The target was the DNA-binding protein YbaB from Pseudonocardiaceae.

Target sequence: MNGDVLDPDAARERLAAWRERAEQVAANTQAMSERINEVKVSASDPQGLAEVTVDSTGSLVDLRLTDEIKRKAPAVVARAVMTALGLARNQAADRSQEIVTDTLGADSAAGREIAQRLGDRLRSGPAAEEPATPARRPPDDDEDYDVTSDFRS

Starting binder sequence: GEEEEEEEVEEEIDALKEKFKSAVKNAMKKRKMSDKQKKAVEKIVKVILDEEEEEEEVEVDDVADLASDYVELSKFLKEQVEEVMEEYEEYISS

Co-folded model of the target and the binder:
């Protein structure tokens, strides 16, 4: 079958271009992944009750509460945490988008696709974007049972 | 002449593309990939081969999984390109 090879140098050049593109994609996605794994973003609610830190996946990795919570009802504190979490997730999306753009540049088709999907996912929230889930309530809460019978003290 | 030679080289390049795609498909059977990973491989293959592709909607379950999949699959596909290069050199040396 080698008699069908008319210009092996042209074929070698094309194969080398494919290899170079594959190397470029692999190196760029590895570099992006390493930088994204280092992202941690913190945000606080507007009342200064809670500070939340998330990683690039939007997962909560740290939560700090200030002494101001001592003068707030628990529901107010819970809402402050959820507000800080949303703010932190939005900032993590922005930071991750910057990392992808800075690391992969315009030459990587895979990097551009990943950057678009990362940005869309962090701002929308994963599947939780159902239309307006009304309050999702937490299952173990029953919550609001509200400590109305506060007889403990 | 030279125009005929240029056409025959493009046919050879097209055959190498099909050989690469077939090698990837066979290697995927050995690795037990999910449907999402198979779709990602197809997209990366087209990028590597510099083929045009219409945008198609892709469902993504988790952003971290998507980035991790692209890292793993791009390395796998680089290995497949290198194997095709080695087979080509053996072919033209025979």
């Amino acid at each position: 079958m080698n008699g069908d090879v008319l210009d092996p140098d042209a074929a070698r050049e094309r194969l080398a271009a494919w290899r170079e593109r594959a190397e470029q994609v692999a190196a760029n996605t590895q570099a992006m992944s390493e930088r994204i794994n280092e992202v941690k973003v913190s945000a606080s609610d507007p009342q200064g009750l809670a500070e939340v830190t998330v990683d690039s996946t939007g997962s909560l990795v740290d939560l700090r509460l200030t002494d101001e919570i001592k003068r707030k009802a628990p529901a107010v504190v819970a809402r402050a945490v959820m507000t800080a979490l949303g703010l932190a997730r939005n900032q993590a999306a922005d930071r991750s988008q910057e990392i992808v753009t800075d690391t992969l540049g315009a030459d990587s088709a895979a990097g551009r696709e990943i950057a678009q999907r990362l940005g869309d996912r962090l701002r929308s929230g994963p599947a939780a974007e159902e239309p307006a889930t009304p309050a999702r309530r937490p299952p173990d809460d029953d919550e609001d049972y509200d400590v109305t019978s506060d007889f403990r003290s | 002449g030279e125009e005929e030679e240029e056409e025959e080289v493009e046919e050879e390049i097209d055959a190498l593309k099909e050989k690469f795609k077939s090698a990837v498909k066979n290697a995927m059977k050995k690795r037990k990939m999910s449907d999402k990973q198979k779709k990602a491989v197809e997209k990366i293959v087209k990028v590597i081969l510099d083929e045009e592709e219409e945008e198609e909607e892709v469902e993504v379950d988790d952003v971290a999984d998507l980035a991790s999949d692209y890292v793993e699959l791009s390395k796998f596909l680089k290995e497949q390109v290198e194997e095709v290069m080695e087979e080509y050199e053996e072919y033209i040396s025979s």

All structures and binding effects described here were computed, and none was measured.

## Mutant 1: E10M and E89L

The starting binder served as the first reference. E10M and E89L replaced glutamates that formed salt bridges with target R14 and R12, respectively. The predicted effect was negative. The mutant could not be placed reliably on the target, possibly because neither hydrophobic replacement could pair with an arginine's charge.

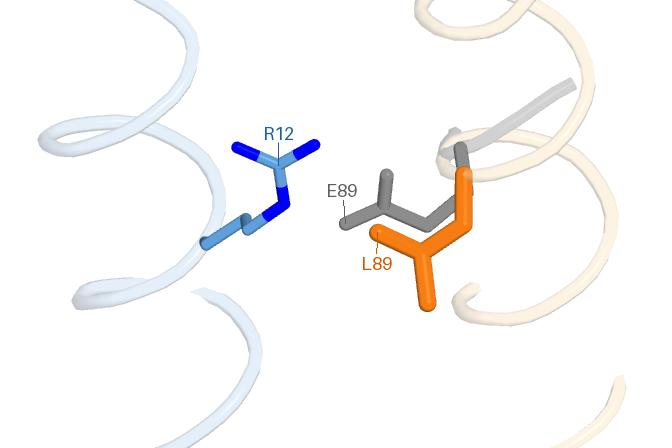
E89L beside target R12, with the old side chain in gray, the new one in orange and the target in blue. In every panel, a dashed line is a polar contact in that particular model; the text goes by what most predictions agree on, which may be fewer bonds.

## Mutant 2: V63P and A64F

At the start of binder helix 3, V63P replaced a valine lying against target L118 and R121, and A64F an alanine touching target T57. The predicted effect was strongly positive, and this mutant became the reference.

P63 kept the valine's partners and added target R117, while F64 reached target I36, S56 and L118. Nearby, binder V58 gained a backbone hydrogen bond to target R117, and binder L66 met target E113 and I114. The phenyl ring probably covered hydrophobic surface beyond alanine's reach, and proline often suits a helix's first turn, but their contributions were not separated.

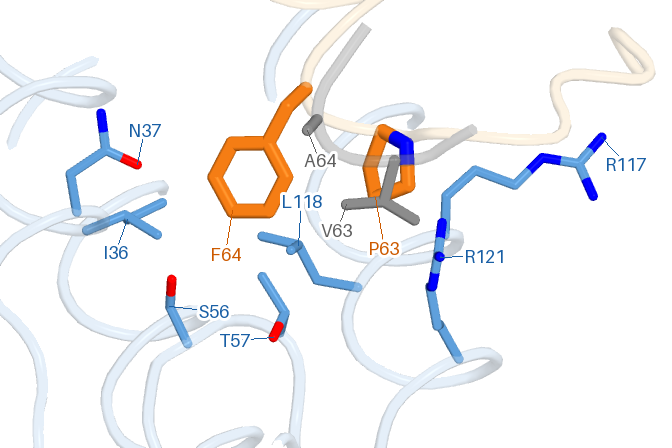
V63P and A64F among target I36, S56, T57, R117, L118 and R121.

## Mutant 3: V47F and E59R

V47F changed a helix 2 residue with a backbone hydrogen bond to target R21, and E59R a loop residue that grazed target R117. The predicted effect was neutral, so the reference stayed. F47 kept the bond and rested against target R21 and V25, while R59 remained peripheral. Binder S94 lost its hydrogen bond to target N2. The added aromatic contact brought no evident net gain.

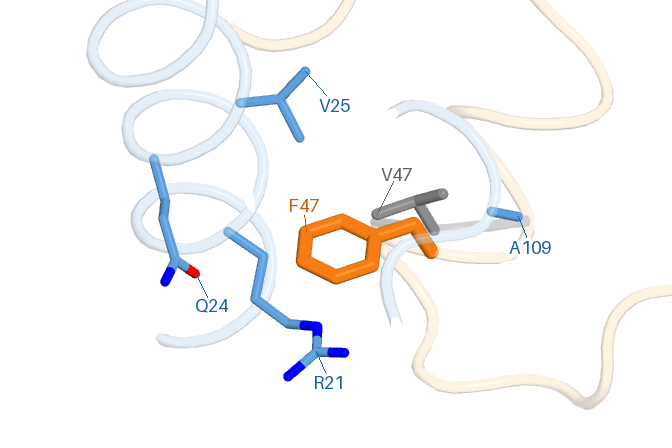
V47F near target R21, Q24, V25 and A109.

## Mutant 4: E56Q, D62P and Y91L

E56Q and D62P altered the loop before helix 3, where E56 skimmed target E113 and D62 formed a salt bridge with target R121. Y91L replaced a helix 3 tyrosine that touched target N2 and V5 and hydrogen-bonded to N2. Together they had a strongly negative predicted effect, and no dependable binding arrangement emerged. The lost charge pair, a loop constrained by proline or the missing tyrosine ring could each have been responsible.

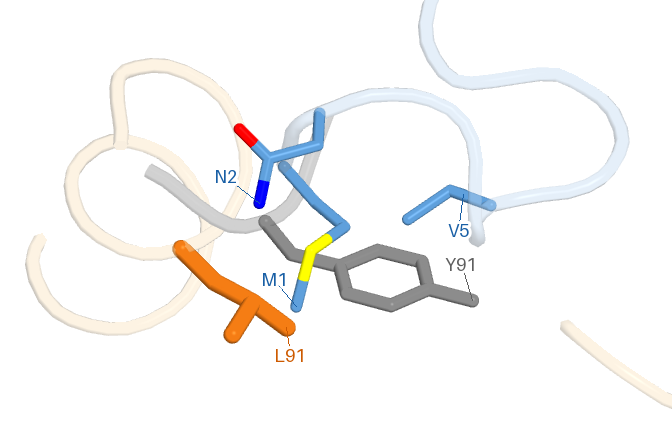
Y91L beside target M1, N2 and V5.

## Mutant 5: K17I and S94E

K17I replaced a helix 1 lysine lying against target W18, near the like charge of target R14. S94E changed the terminal serine, which hydrogen-bonded to target N2. The predicted effect was negligible, and neither mutation was kept. I17 still touched target W18, but E94 only brushed target N2. Binder F20 gained contact with the tryptophan as binder L16 lost it, suggesting an exchange of contacts with little net benefit.

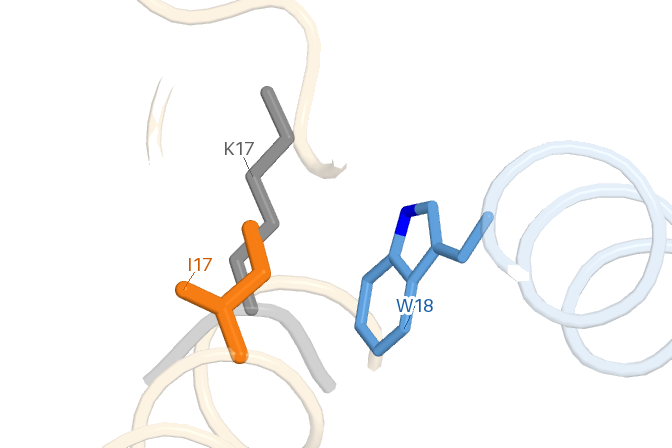
K17I next to target W18.

## Mutant 6: L49V and Y70F

L49V shortened a helix 2 side chain touching target W18, and Y70F removed the hydroxyl from a helix 3 tyrosine touching target A110. For this pair, the predicted effect was strongly negative. The modelled complex was too uncertain to show why. Valine may have fallen short of the tryptophan, or the hydroxyl may have mattered in a way the contacts did not reveal.

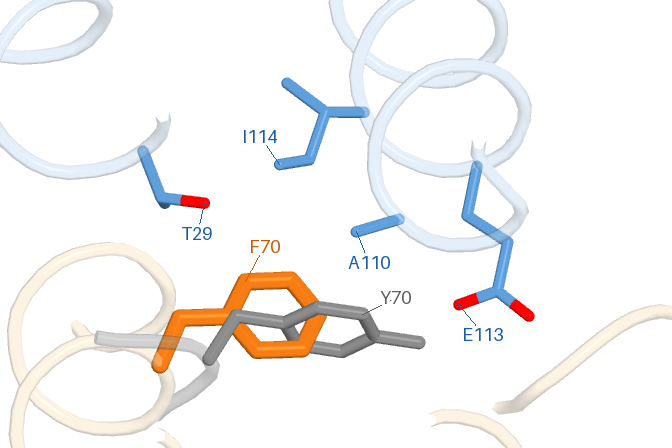
Y70F, overlaid on the reference pose, near target T29, A110, E113 and I114.

## Mutant 7: E6G and E82Y

E6G changed a helix 1 residue with no lasting target contact, and E82Y a helix 3 glutamate lying against target R19. A positive predicted effect made this the new reference.

Y82 retained target R19 and added packing and a hydrogen bond with target E23. Tyrosine plausibly suited this mixed-charge patch because it could lie along the arginine and bond to the glutamate without repelling it. G6 stayed out of contact, though an indirect contribution remained possible. Elsewhere, binder V47 met target V25, while binder S94 and the Y91 backbone lost hydrogen bonds to target N2.

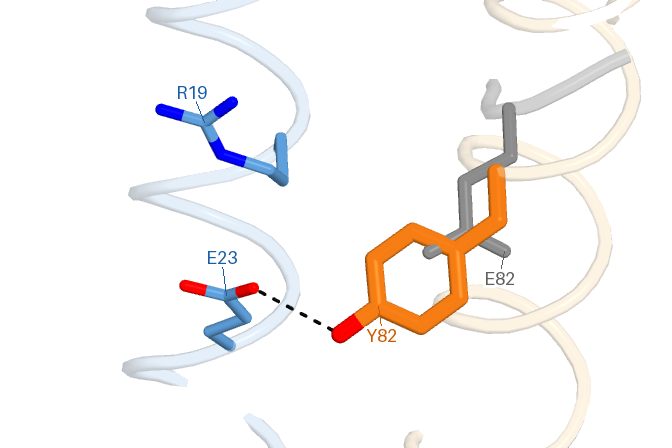
E82Y beside target R19 and E23.

## Mutant 8: E56K and V60R

E56K and V60R put positive charges in the binder loop, where E56 lightly touched target E113 and V60 leaned on target R117. The predicted effect was negative by a wide margin. Neither new side chain held a target contact. Making this acidic loop more positive may have reduced its attraction to the arginine-rich stretch around target R117.

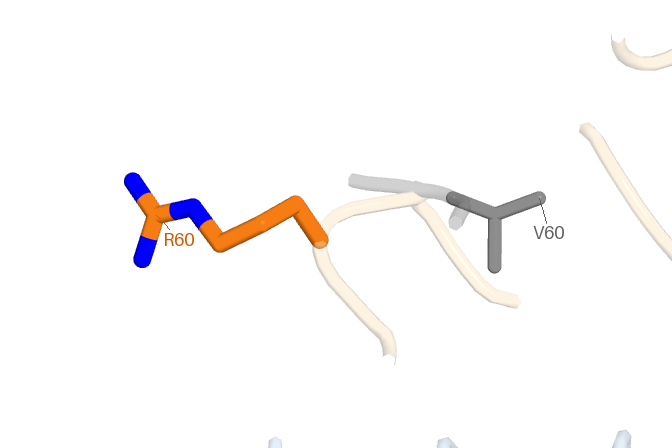
V60R, with the reference binder overlaid on the mutant pose and no target residue near enough to draw.

## Mutant 9: I13E and S74H

I13E replaced a helix 1 isoleucine resting on target R14. S74H replaced a helix 3 serine that sat against target V25 and A26 and hydrogen-bonded to target T29. The predicted effect proved strongly negative, leaving the binder without a credible placement. Histidine may have been too bulky where the helices approached closely, or glutamate may have spoiled nonpolar packing along the arginine's stem.

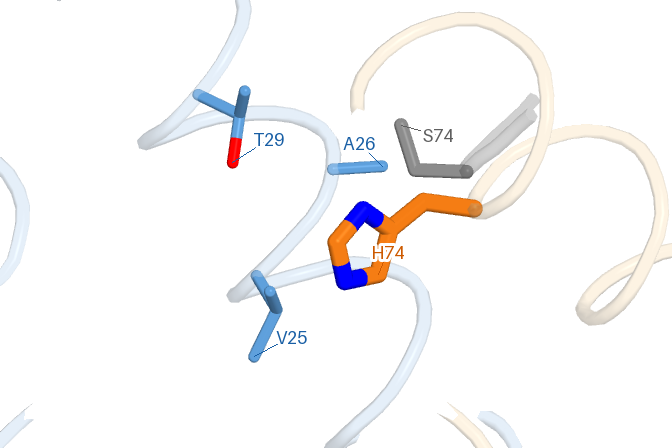
S74H near target V25, A26 and T29.

## Mutant 10: K17I, V60W and K78T

This mutant combined K17I, V60W and K78T. In the reference, K17 touched target W18, V60 touched target R117, and K78 in helix 3 lay across target A22 and E23. The combined predicted effect was negative.

I17 kept its tryptophan contact, W60 only grazed target R117, and T78 traded the lysine's packing for a hydrogen bond to the backbone of target A22. Binder L66 also lost target E113. Since K17I had been tolerated in mutant 5, reduced packing at 78 or around 60 seemed the likelier cause.

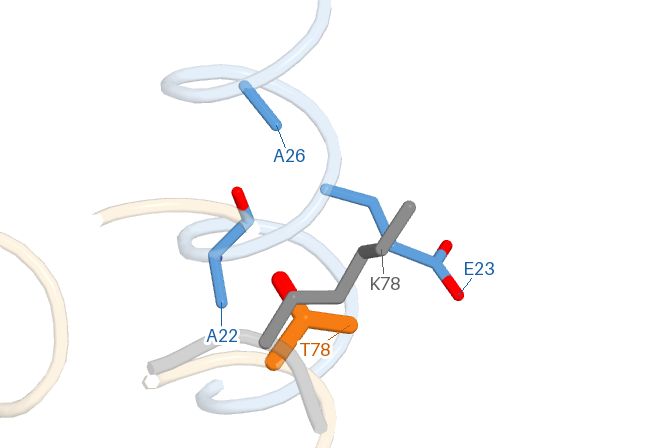
K78T beside target A22, E23 and A26.

## Mutant 11: I48V, A67I and L77V

I48V trimmed a helix 2 residue that touched target W18 and A22 and made a backbone hydrogen bond to target R21. In helix 3, A67I enlarged an alanine that scarcely reached target M32 and I114, and L77V changed a residue without a regular target partner. The predicted effect was positive, and all three entered the reference.

I67 nestled among target M32, S33, I114 and L118. V48 kept its packing but lost the backbone bond, and V77 remained off the interface. Binder E12 gained a hydrogen bond to the backbone of target L6, while binder S74 lost its bond to target T29. Filling a largely hydrophobic gap at 67 was the most plausible explanation, although no mutant isolated it.

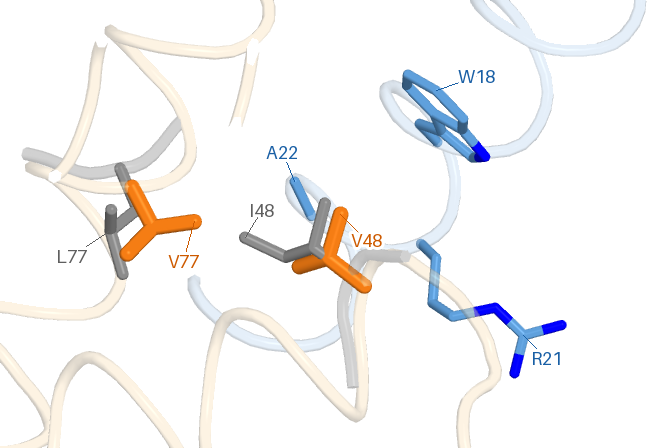
I48V and L77V, shown with target W18, R21 and A22.

## Mutant 12: L16N and V71L

L16N replaced a helix 1 leucine lying against target L15 and W18, and V71L a helix 3 valine against target T29 and Q30. A strongly negative predicted effect followed. L71 kept the same partners, but N16 lost target L15, and binder E12 lost its bond to target L6. Asparagine probably fitted this hydrophobic patch less well than leucine, though crowding at 71 was not excluded.

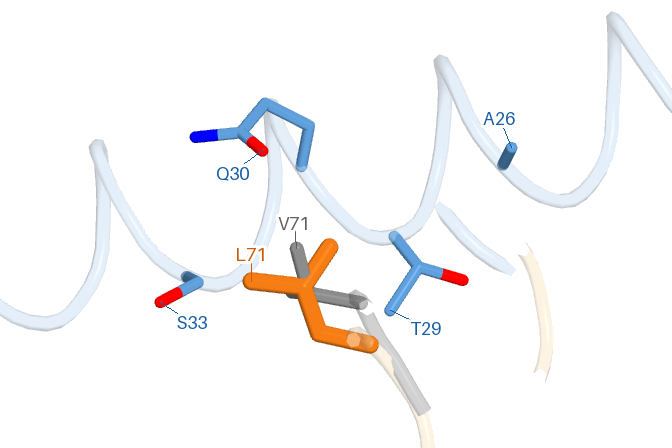
V71L among target A26, T29, Q30 and S33.

## Mutant 13: E12I and V81F

E12I removed the helix 1 glutamate that touched target V5 and bonded to the backbone of target L6. V81F enlarged a helix 3 valine against target W18 and R19. Here the predicted effect was negative. I12, whose side chain could not hydrogen-bond, disengaged from the target, and F81 found no additional partners. Either the lost bond or the extra bulk could have accounted for the result.

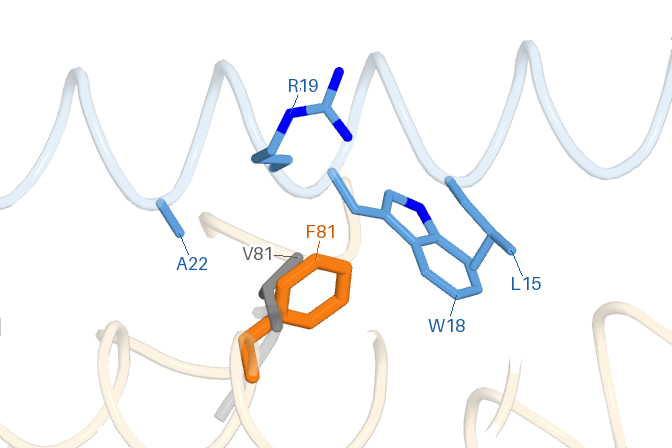
V81F near target L15, W18, R19 and A22.

## Mutant 14: F64P and V81L

F64P removed the ring then touching target T57 and L118, and V81L lengthened the valine against target W18 and R19. The pair's predicted effect was negative. L81 kept the same neighbors, whereas P64 merely brushed target R121. Binder V58 lost its backbone bond to target R117, binder D62 its salt bridge with target R121, and binder P63 its contact with target L118. These clustered losses suggested that a second consecutive proline, in place of the ring, unsettled the start of helix 3.

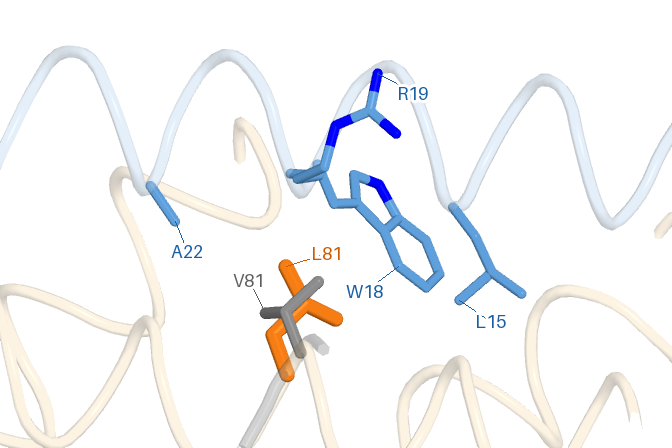
V81L near target L15, W18, R19 and A22.

## Mutant 15: L16F and E59V

L16F replaced the leucine against target L15 and W18, and E59V a loop glutamate in faint contact with target R117. The predicted effect came out negative. V59 remained marginal, F16 lost target L15, and binder E12 lost its bond to target L6. The same losses had accompanied L16N, suggesting that position 16 depended on leucine's shape as well as its hydrophobicity.

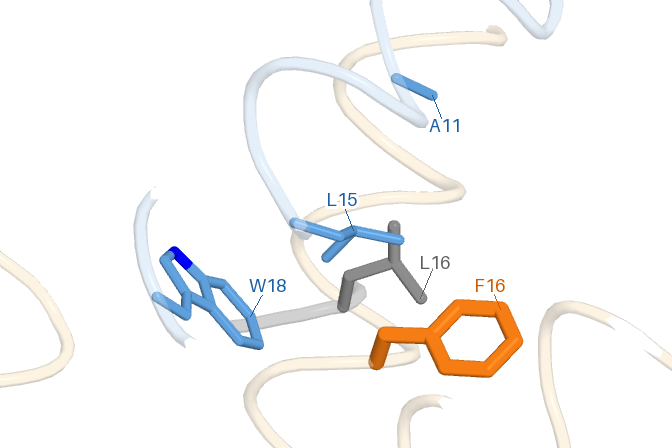
L16F beside target A11, L15 and W18.

## Mutant 16: V60W and E89D

V60W enlarged a loop valine that by then only skimmed target R117, and E89D shortened the glutamate paired with target R12. With a neutral predicted effect, the reference stood. W60 lightly touched target E113 and R117, D89 preserved the salt bridge, and binder E10 regained its pairing with target R14. Alongside mutant 1, this hinted that charge mattered more than length at 89. Tolerance of V60W also made K78T the stronger suspect in mutant 10.

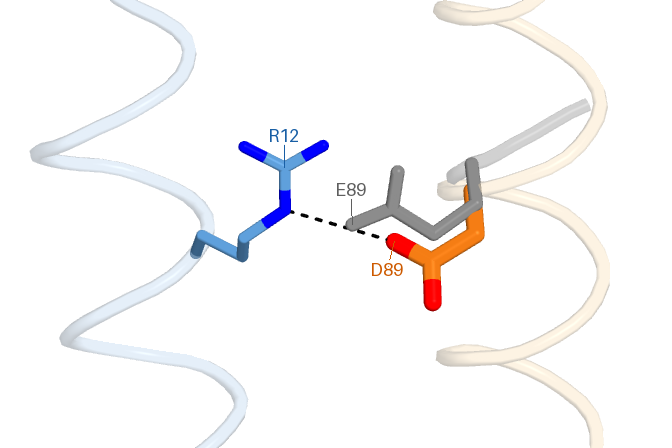
E89D beside target R12.

## What the predictions favored

The best design was mutant 11, carrying E6G, I48V, V63P, A64F, A67I, L77V and E82Y. Relative to the start, their combined predicted effect was strongly positive.

Final binder sequence: GEEEEGEEVEEEIDALKEKFKSAVKNAMKKRKMSDKQKKAVEKIVKVVLDEEEEEEEVEVDDPFDLISDYVELSKFVKEQVYEVMEEYEEYISS

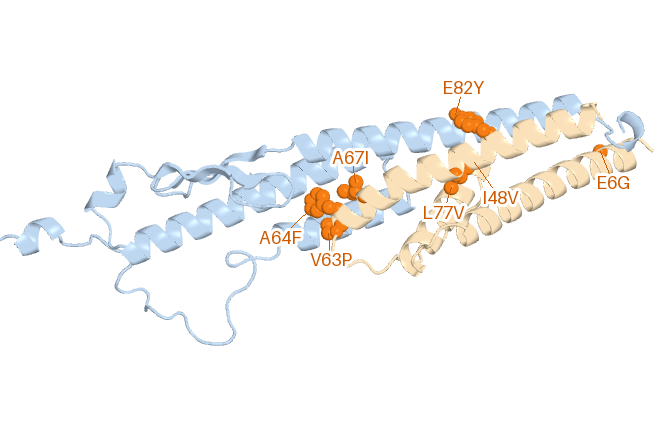
The final complex, with the target in pale blue, the binder in pale orange and the mutated side chains as orange spheres.

The predictions favored a hydrophobic start to binder helix 3, with proline at 63, an aromatic ring at 64 and isoleucine at 67 covering the surface around target M32, I114 and L118. Farther along, they favored a small residue at binder position 74, valines at 71 and 81, a long side chain at 78, and tyrosine at 82 facing target R19 and E23. Binder L16, V48 and L49 supplied aliphatic packing around target W18.

Acidic binder residues were preferred at 62 and 89, opposite target R121 and R12, and at 12 for the backbone of target L6. The predictions argued against removing those acids, adding positive charge at binder 56 and 60, enlarging 74 or 81, replacing L16, placing proline at 64, or trimming L49 and Y70 together. Because every mutant combined mutations, each single-position preference remained an inference.